# Design review: a nanobody against Halodesulfovibrio 8-oxo-dGTP diphosphatase

Target, 8-oxo-dGTP diphosphatase: MKKAITVVAGIVWDGERYLAARRPANAPFGGFWEFPGGKIEPGETPEAALVREFQEELDITPTEWKYWQTLTHEYEELIVTLLFFHITAFEGTLIPQEGHTVQWVMPHEACELDFLKADIPIVQALTTLA

Starting binder, a 120-residue nanobody (VHH): QVQLVETGGGLVQAGGSLRLSCAASGNIISYLPMGWFRQAPGKQRELVAAISSDDITSYADSVKGRFTISRDNTKGSVYLQMNSLKPEDTAVYYCAAFWPLGFDDLISYWGRGTQVTVSS

Here is the predicted structure of the unmutated complex.
């Protein structure tokens, strides 16, 4: 049986810009960009995981969100399911907790950033969201 | 079950070269990013180099220009060519496979490590 992992990720909006996060220089693929998020824990709903991950990683609490889409990646040893949410309101002051640098970007500007390969389809899809 | 086996470590004079190899079981290097990490006595494990399944590479600043990561999907192997070695490169070197999705890497497989000792 393949191992299966479900991940939540959030696209945090401030007006027409969204938050992009750059991996710490000392991490694998340091300097590449990604969306905040992480693994859903056993017994946890996707929404609870979203809140928890953003509290842990950015010190903010999402208060308004909307499910957007699911991507599934199937590999020989593993199935990964990514649930993407739009986040349109949060409480707290956004402070990266894990060494990321963050930037608010227009969707078209994000295409110039070196996003991790798994995130590129999302970056591209966000340029056509109308 | 994924297994990673490192070879190629040993004792070398400063300024010398070594090539580390990591044999990966299964077909994992075709889809998982791979990396080399190292740990010196009394220090935390640190990234040395990483390579994605589509050959995107990244390197720690301390090894840029001296070390090269590569892979061979046919042999299921990942390599670290280490040139211009310095005593501060002395460490146990570990091969790893991982998923860089979200802020935490989701899956980690680790080899047992191979010792590299650089004498002055």
């Amino acid at each position: 049986m393949k191992k299966a992992i479900t991940v939540v990720a959030g696209i945090v909006w401030d007006g027409e810009r969204y938050l992009a996060a750059r991996r710490p220089a000392n991490a694998p693929f340091g300097g590449f960009w990604e969306f905040p998020g992480g693994k859903i824990e056993p017994g946890e709903t996707p929404e609870a995981a979203l809140v928890r991950e953003f509290q842990e990683e950015l010190d903010i609490t999402p208060t308004e969100w909307k499910y957007w889409q699911t991507l599934t990646h199937e590999y020989e040893e593993l199935i990964v399911t990514l649930l993407f949410f739009h986040i349109t309101a949060f409480e707290g002051t956004l402070i990266p907790q894990e060494g990321h640098t963050v930037q608010w970007v227009m969707p078209h500007e994000a295409c110039e950033l070196d996003f991790l390969k798994a995130d590129i389809p999302i970056v591209q899809a966000l340029t056509t969201l109308a | 079950q994924v297994q990673l086996v490192e070879t190629g470590g040993g004792l070398v004079q400063a300024g010398g070269s070594l090539r580390l190899s990591c044999a990966a079981s299964g077909n994992i290097i075709s889809y998982l990013p791979m990396g080399w990490f190292r740990q010196a006595p009394g220090k935390q494990r640190e990234l040395v180099a990483a390579i994605s399944s589509d050959d995107i590479t990244s390197y720690a600043d301390s090894v840029k220009g001296r070390f090269t990561i590569s892979r061979d999907n046919t042999k299921g192997s990942v390599y670290l060519q280490m040139n211009s070695l310095k005593p501060e490169d002395t460490a146990v070197y570990y091969c790893a496979a991982f998923w860089p999705l979200g802020f935490d890497d989701l899956i980690s497989y680790w080899g047992r490590g191979t010792q590299v000792t650089v004498s002055s």

Residues are numbered sequentially along each chain, not by an antibody scheme. All structures and binding changes here are computed, and none comes from a laboratory measurement.

The site has three parts. A target loop bearing Pro28 and Phe29 meets all three CDRs and the binder's framework Leu47. A pocket lined by target Ala21, Glu34, Pro36, Glu57, Leu58 and His100 receives the binder's CDR3, with target Arg23, Glu53 and Glu98 nearby. A largely nonpolar surface, including target Ile5, Val7, Tyr75, Leu78, Val80 and Leu82, lies against the rest of CDR3, while CDR1 reaches target Glu77 at its edge.

Each design is made from the current lead, initially the starting binder, and compared with it. Substitutions always refer to the binder.

Design 1. The substitutions are p.Phe103Leu and p.Ile107Thr, both in CDR3. Phe103 fills the pocket and hydrogen-bonds backbone to backbone with target Gly37; Ile107 rests on target Ile5 and Leu78. With this pair, the binder may well bind far less avidly, by prediction. No reliable pose emerges, so the new contacts are unknown. A smaller pocket residue and a more polar one at 107 could each cost hydrophobic burial.

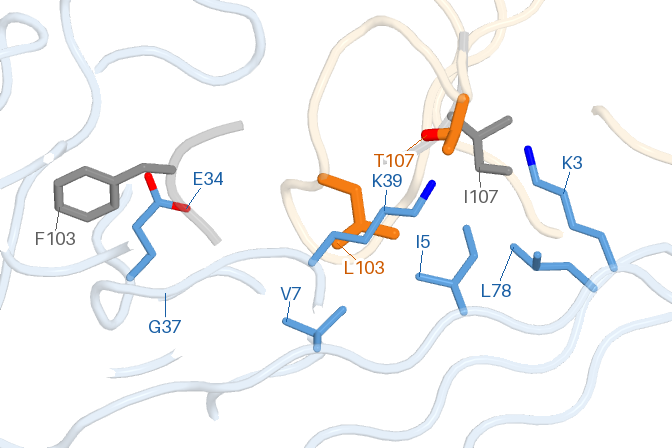
Substitutions p.Phe103Leu and p.Ile107Thr, laid onto the earlier pose near target Ile5, Glu34, Gly37 and Leu78, with old side chains gray, new ones orange and target residues blue. Each close-up shows one of several predicted models, with close polar atoms joined by dashes; some don't hold up in repeat predictions, and the text doesn't count them.

Design 2. Here p.Ala50Gly in CDR2 accompanies p.Leu106Tyr in CDR3. Ala50 touches target Pro28 and Phe29, and Leu106 touches target Val7. Carrying both, the binder is predicted to be much weaker than the current lead. The complex cannot be modelled with confidence. Glycine may leave a gap beside the target loop, or tyrosine may fit its surroundings poorly.

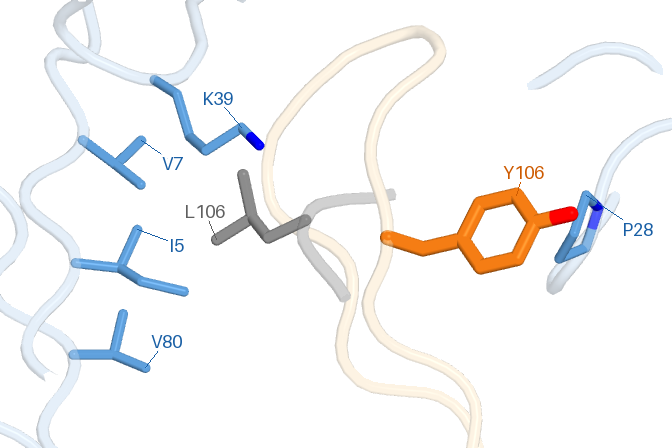
Substitution p.Leu106Tyr with target Ile5, Val7 and Lys39.

Design 3. In CDR3, p.Pro100Leu replaces a contact with target Phe29, and p.Ser108Phe replaces a residue with no consistent target contact. The prediction for the pair: a better binder, which becomes the current lead. Leu100 keeps Phe29 and reaches target Leu116. Phe108 lies against target Lys3, Ile5 and Leu78, and its backbone hydrogen-bonds to Lys3. Covering more nonpolar surface probably helps, though neither substitution is tested alone.

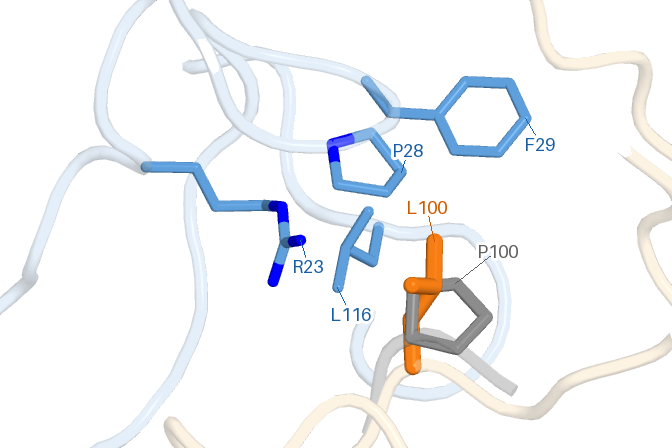
Substitution p.Pro100Leu with target Pro28, Phe29 and Leu116.

Design 4. Consider p.Phe103Ala and p.Tyr109Gly, which shorten the pocket residue and a CDR3 residue that only grazes target Lys3 and Glu77. Together they tend to worsen predicted binding. Ala103 retains only target Glu57 and Glu98, and Gly109 makes no lasting contact. The emptied pocket is the likelier cause, and new hydrogen bonds from the binder's Gly102 backbone apparently fail to compensate.

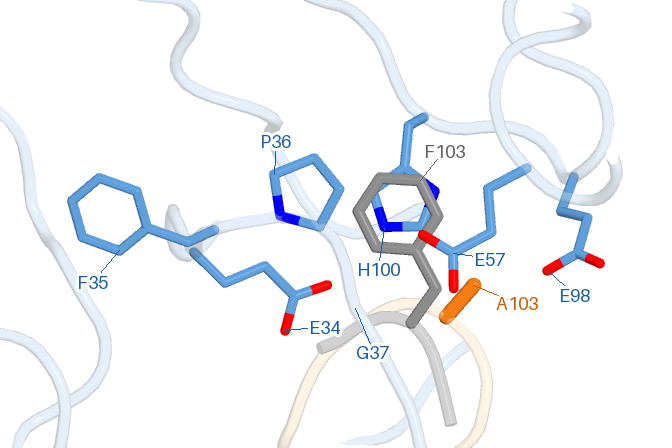
Substitution p.Phe103Ala with target Glu34, Pro36, Glu57, Glu98 and His100.

Design 5. This design pairs p.Gly102Tyr with p.Asp104Thr in CDR3. Gly102 skims the pocket's edge; Asp104 touches target Gly38 and hydrogen-bonds to the Lys39 backbone, but sits near the like charges of target Glu53 and Glu57. If both were made, binding would be expected to stay about the same, so the lead stands. Tyr102 reaches target Val7, Ala9, Leu82 and Phe84 and hydrogen-bonds to Asp119, while Thr104 makes only faint contact. Gains and losses may cancel, as the binder's CDR1 also gives up hydrogen bonds to target Glu77.

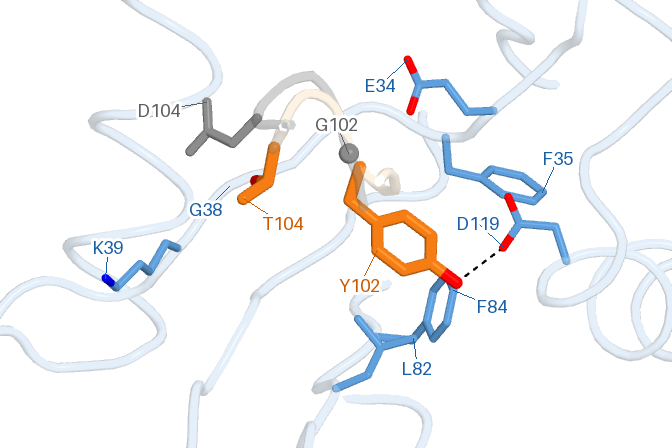
Substitutions p.Gly102Tyr and p.Asp104Thr with target Gly38, Lys39, Leu82, Phe84 and Asp119.

Design 6. Each CDR takes one substitution: p.Ile28Leu, p.Ser52Asp and p.Gly102Asn. Ile28 touches target Glu77, Ser52 touches target Phe29, and Gly102 brushes the pocket. The set is likely neutral for predicted binding and is not adopted. Leu28 and Asp52 keep the same partners. Asn102 hydrogen-bonds to the target Phe35 backbone, while the binder's Phe103 loses its bond to target Gly37, which suggests an even trade.

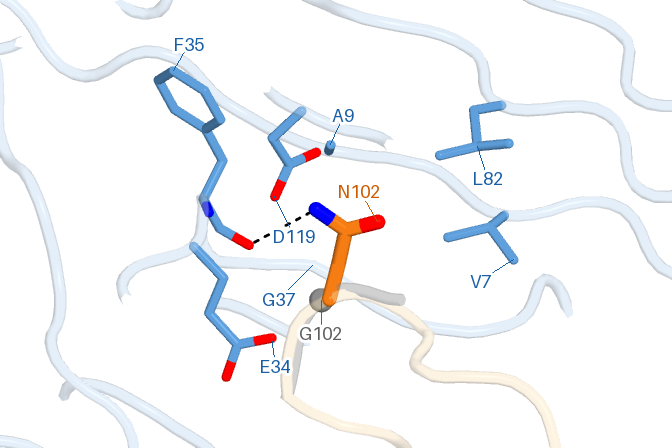
Substitution p.Gly102Asn with target Val7, Phe35 and Gly37.

Design 7. Two CDR3 side chains are removed by p.Phe98Gly and p.Asp105Gly. Phe98 lies against target Pro28 and Phe29, and Asp105 forms a salt bridge with target Arg23. With these substitutions, the modelled binder may well hold the target far less avidly. Neither glycine keeps a stable contact, and the binder's Tyr31 loses its hydrogen bond to the target Glu77 backbone. Lost packing, lost charge pairing and a floppier loop could all contribute.

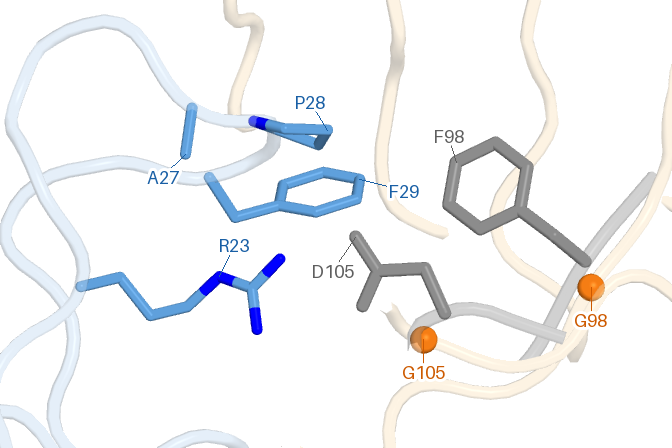
Substitutions p.Phe98Gly and p.Asp105Gly with target Arg23, Pro28 and Phe29.

Design 8. Next come p.Ser58Pro in CDR2 and p.Tyr109Arg. Ser58 touches target Phe29 and hydrogen-bonds to its backbone, whereas Tyr109 is peripheral. Carrying these, the binder is probably much weaker than the current lead, as computed. Pro58 still touches Phe29 but has no hydrogen-bond donor, and may distort its own strand. Arg109 finds no steady partner, and several CDR1 contacts with target Glu77 disappear.

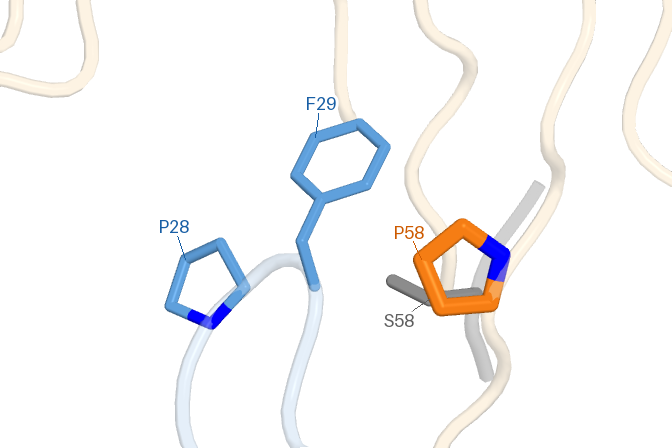
Substitution p.Ser58Pro with target Pro28 and Phe29.

Design 9. The substitutions are p.Ser52Thr, p.Leu101Phe and p.Leu106Phe. Ser52 touches target Phe29, Leu101 touches target Val7 and Leu82, and Leu106 now touches target Ile5. The expected result: little change in binding, and the same lead. Thr52 keeps Phe29, Phe101 adds target Ala9 and Gly38, and Phe106 adds target Val7, Gly38 and Lys39. A ring evidently fits at 106, so the result of design 2 more plausibly reflects tyrosine's hydroxyl or p.Ala50Gly.

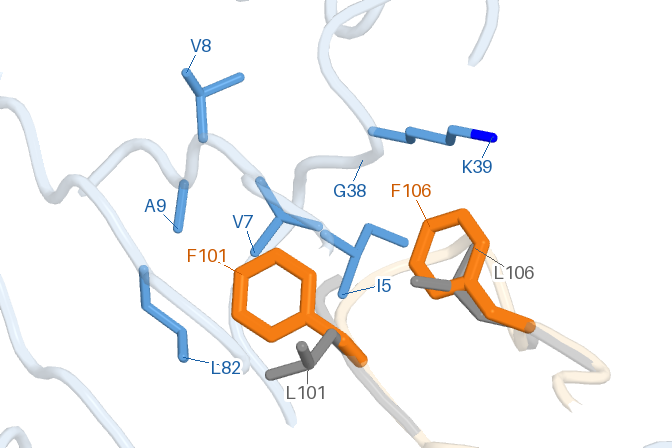
Substitutions p.Leu101Phe and p.Leu106Phe with target Ile5, Val7, Ala9, Lys39 and Leu82.

Design 10. Consider p.Phe98Tyr, p.Leu100Ile and p.Phe108Tyr. Phe98 and Leu100 share target Phe29, while Phe108 covers target Lys3, Ile5 and Leu78. The combination tends to worsen predicted binding greatly. Tyr98 and Ile100 keep their partners, but Tyr108 leaves its patch and merely grazes target Pro28, and CDR1 loses contacts with target Glu77. An added hydroxyl or the branching of isoleucine may force a rearrangement; the three effects cannot be separated.

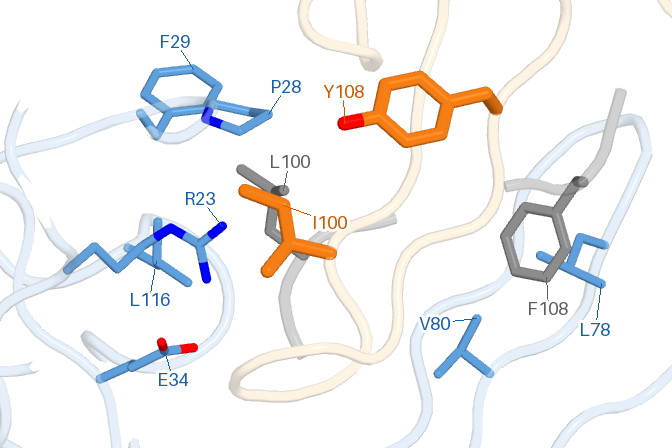
Substitutions p.Leu100Ile and p.Phe108Tyr with target Arg23, Pro28, Phe29, Leu78 and Leu116.

Design 11. This design combines p.Ile56Thr in CDR2 with p.Asp104Arg. Ile56 touches target Phe29 and Phe32, and Asp104 sits near target Glu53 and Glu57. If both were made, modelled binding would probably be improved, and this design becomes the current lead. Arg104 forms salt bridges with target Glu53, Glu56, Glu57 and Glu98, despite the nearby target Arg52. Thr56 keeps only Phe29. Turning repulsion into attraction is the most plausible explanation, although the two substitutions are not separated.

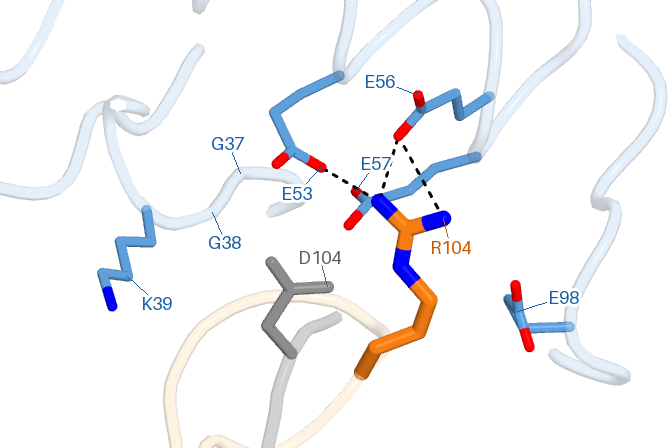
Substitution p.Asp104Arg with target Glu53, Glu56, Glu57 and Glu98.

Design 12. Here p.Gly102Ala and p.Arg104Leu alter the lightly touching glycine and the arginine paired with the target's glutamates. Relative to the current lead, they are predicted to be detrimental to binding. Ala102 makes backbone hydrogen bonds with target Gly37 and Gly38. Leu104 lies against target Val7, Gly38 and Lys39, and the binder's Phe103 loses some pocket contacts. Since larger residues at 102 are tolerated in designs 5 and 6, the missing salt bridges are the likelier cause.

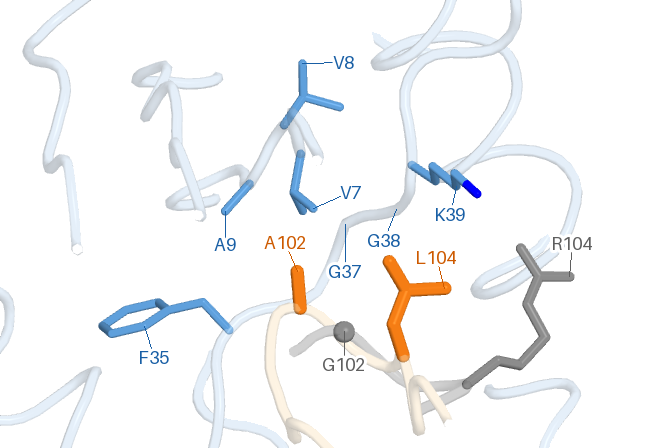
Substitutions p.Gly102Ala and p.Arg104Leu with target Val7, Gly37, Gly38 and Lys39.

Design 13. The substitutions are p.Tyr31Phe in CDR1 and p.Leu100Ala. Tyr31 touches target Tyr75, Glu77 and Leu78 and hydrogen-bonds to Glu77; Leu100 touches target Phe29 and Leu116. With both, the binder is expected to bind less avidly. Ala100 keeps its partners, but Phe31 retains only Tyr75, and the salt bridge from the binder's Asp54 to target Lys117 is lost. The missing hydroxyl may be what loosens CDR1.

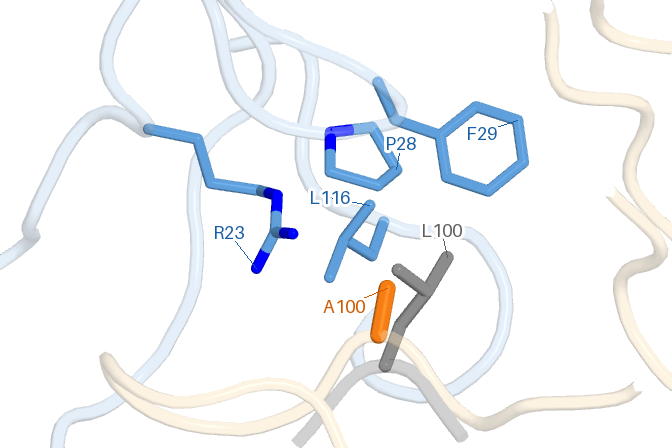
Substitution p.Leu100Ala with target Pro28, Phe29 and Leu116.

Design 14. This design brings together p.Pro33Trp in CDR1, p.Phe98Thr and p.Phe103Gln. Pro33 just reaches target Phe29, Phe98 lies against that loop, and Phe103 fills the pocket. Carrying all three, the binder is probably far weaker in the model than the current lead. No dependable pose is found. Removing two aromatic contacts could explain this, as could crowding by tryptophan.

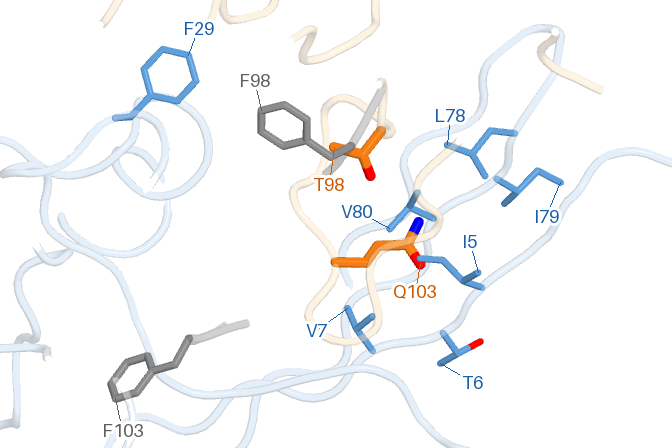
Substitutions p.Phe103Gln and p.Phe98Thr, laid onto the earlier pose, with target Ile5, Val7, Phe29, Leu78 and Val80.

Design 15. The pair is p.Leu101Gly and p.Phe108Leu. Leu101 touches target Val7 and Leu82, and Phe108 touches target Lys3, Ile5 and Leu78. The computed outcome: essentially no change in binding, so the lead stays. Gly101 makes only slight contact, Leu108 keeps Lys3 and Leu78, and the binder's Phe103 regains its backbone bond to target Gly37. Position 101 seems permissive, and an aliphatic side chain appears adequate at 108.

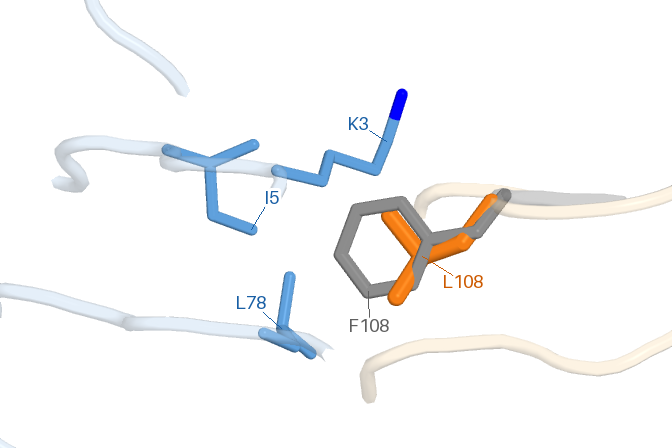
Substitution p.Phe108Leu with target Lys3, Ile5 and Leu78.

Design 16. Consider p.Pro33Ser, p.Trp99Leu and p.Leu100Pro, the last restoring the starting residue. Pro33 grazes target Phe29, Trp99 lies against target His73, Tyr75 and Val80, and Leu100 touches target Phe29 and Leu116. Together they tend to improve predicted binding, and all are carried into the current lead. Ser33 settles against Phe29, Pro100 keeps both partners, and the binder's Leu47 and Ala50 regain target Ala27 and Pro28, respectively. Leu99 makes little contact, and CDR1 loses some of its hold on target Glu77. The contacts do not fully explain the gain, though closer seating on the Phe29 loop may contribute.

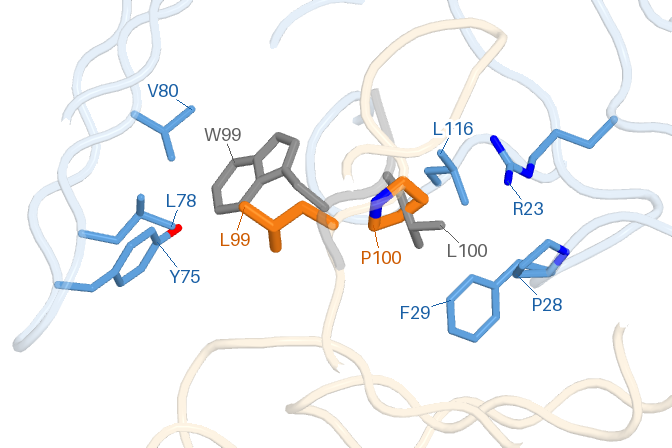
Substitutions p.Leu100Pro and p.Trp99Leu with target Phe29, Tyr75, Leu78, Val80 and Leu116.

Design 17. Two aspartates become aromatic through p.Asp54Phe in CDR2 and p.Asp105Tyr. Asp54 forms a salt bridge with target Lys117, and Asp105 forms one with target Arg23 while touching Pro28. If both were made, predicted binding would be severely compromised. Phe54 still touches Lys117 and Tyr105 still touches Pro28, but both salt bridges are gone, and the binder's Arg104 packs less closely against the target's glutamates. Nonpolar contact apparently cannot replace charge pairing here.

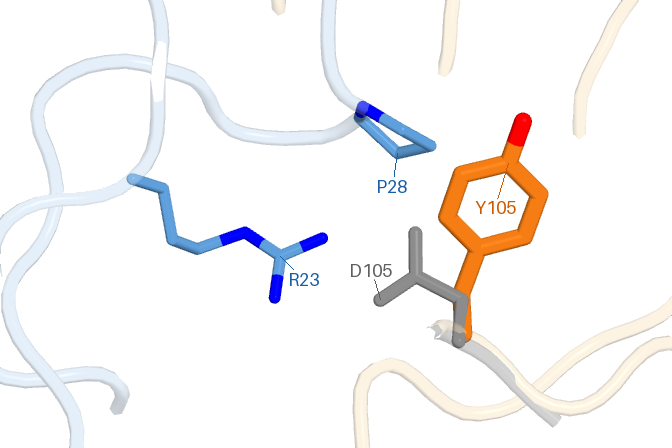
Substitution p.Asp105Tyr with target Arg23 and Pro28.

Design 18. The substitutions are p.Arg104Lys and p.Phe108Arg. Arg104 now bridges target Glu56 and Glu98, and Phe108 rests on target Ile5 and Leu78. The pair is likely detrimental to modelled binding, relative to the current lead. Lys104 keeps only Glu98, Arg108 has no stable contact, and the binder's Tyr31 loses its bond to the target Glu77 backbone. Lysine may span the glutamates less well than arginine's broad guanidinium group, and a charge at 108 probably suits the nonpolar patch poorly.

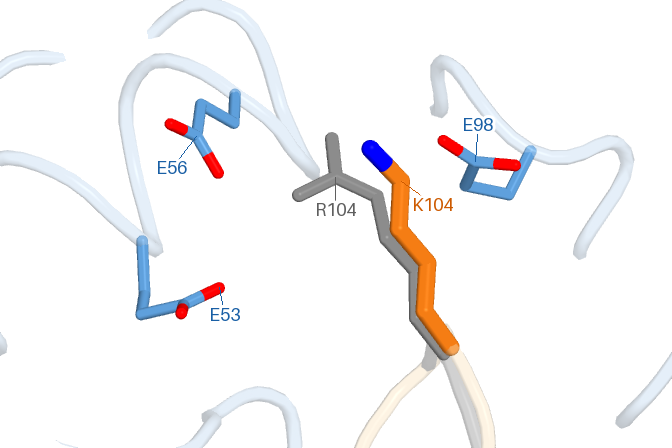
Substitution p.Arg104Lys with target Glu53, Glu56 and Glu98.

The best overall is design 16, which is predicted to bind far better than the starting binder and has a confidently modelled interface. Its net substitutions are p.Pro33Ser, p.Ile56Thr, p.Trp99Leu, p.Asp104Arg and p.Ser108Phe.

Final binder: QVQLVETGGGLVQAGGSLRLSCAASGNIISYLSMGWFRQAPGKQRELVAAISSDDTTSYADSVKGRFTISRDNTKGSVYLQMNSLKPEDTAVYYCAAFLPLGFRDLIFYWGRGTQVTVSS

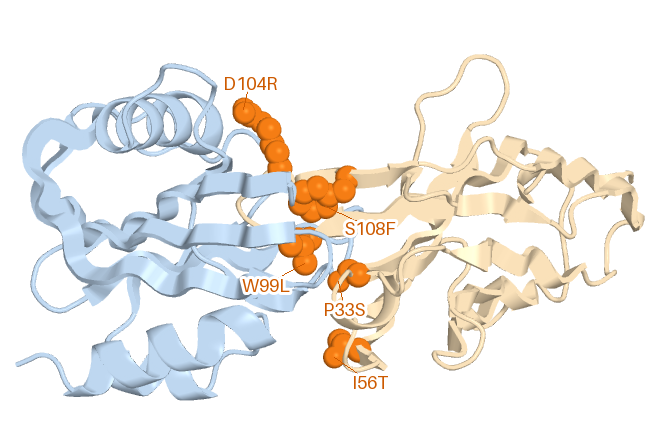
The whole final complex, with the target pale blue, the binder pale orange and the side chains that differ from the start as orange spheres.

The predictions favor a binder that fills the pocket and holds the Pro28–Phe29 loop, with the caveat that every design changes several residues at once. On the binder, that means phenylalanine at 103 for the pocket, and Phe98, Ala50 and a hydrogen-bonding Ser58 around the loop. Proline or leucine serves at 100, and a small residue suits 33. Tyr31 offers a hydrogen bond to the backbone of target Glu77, and phenylalanine or leucine at 108 covers the patch around target Leu78.

They also favor matched charges: binder Arg104 against the glutamates around target Glu56 and Glu98, binder Asp105 against target Arg23, and binder Asp54 against target Lys117. Binder positions 52, 101 and 102 tolerate variety, but extra contacts there bring no predicted gain, and tryptophan is dispensable at 99. The substitutions to avoid, on these predictions, are smaller or polar residues at 98 and 103, proline at 58, tyrosine or arginine at 108, and any that remove the hydroxyl at 31 or break the salt bridges.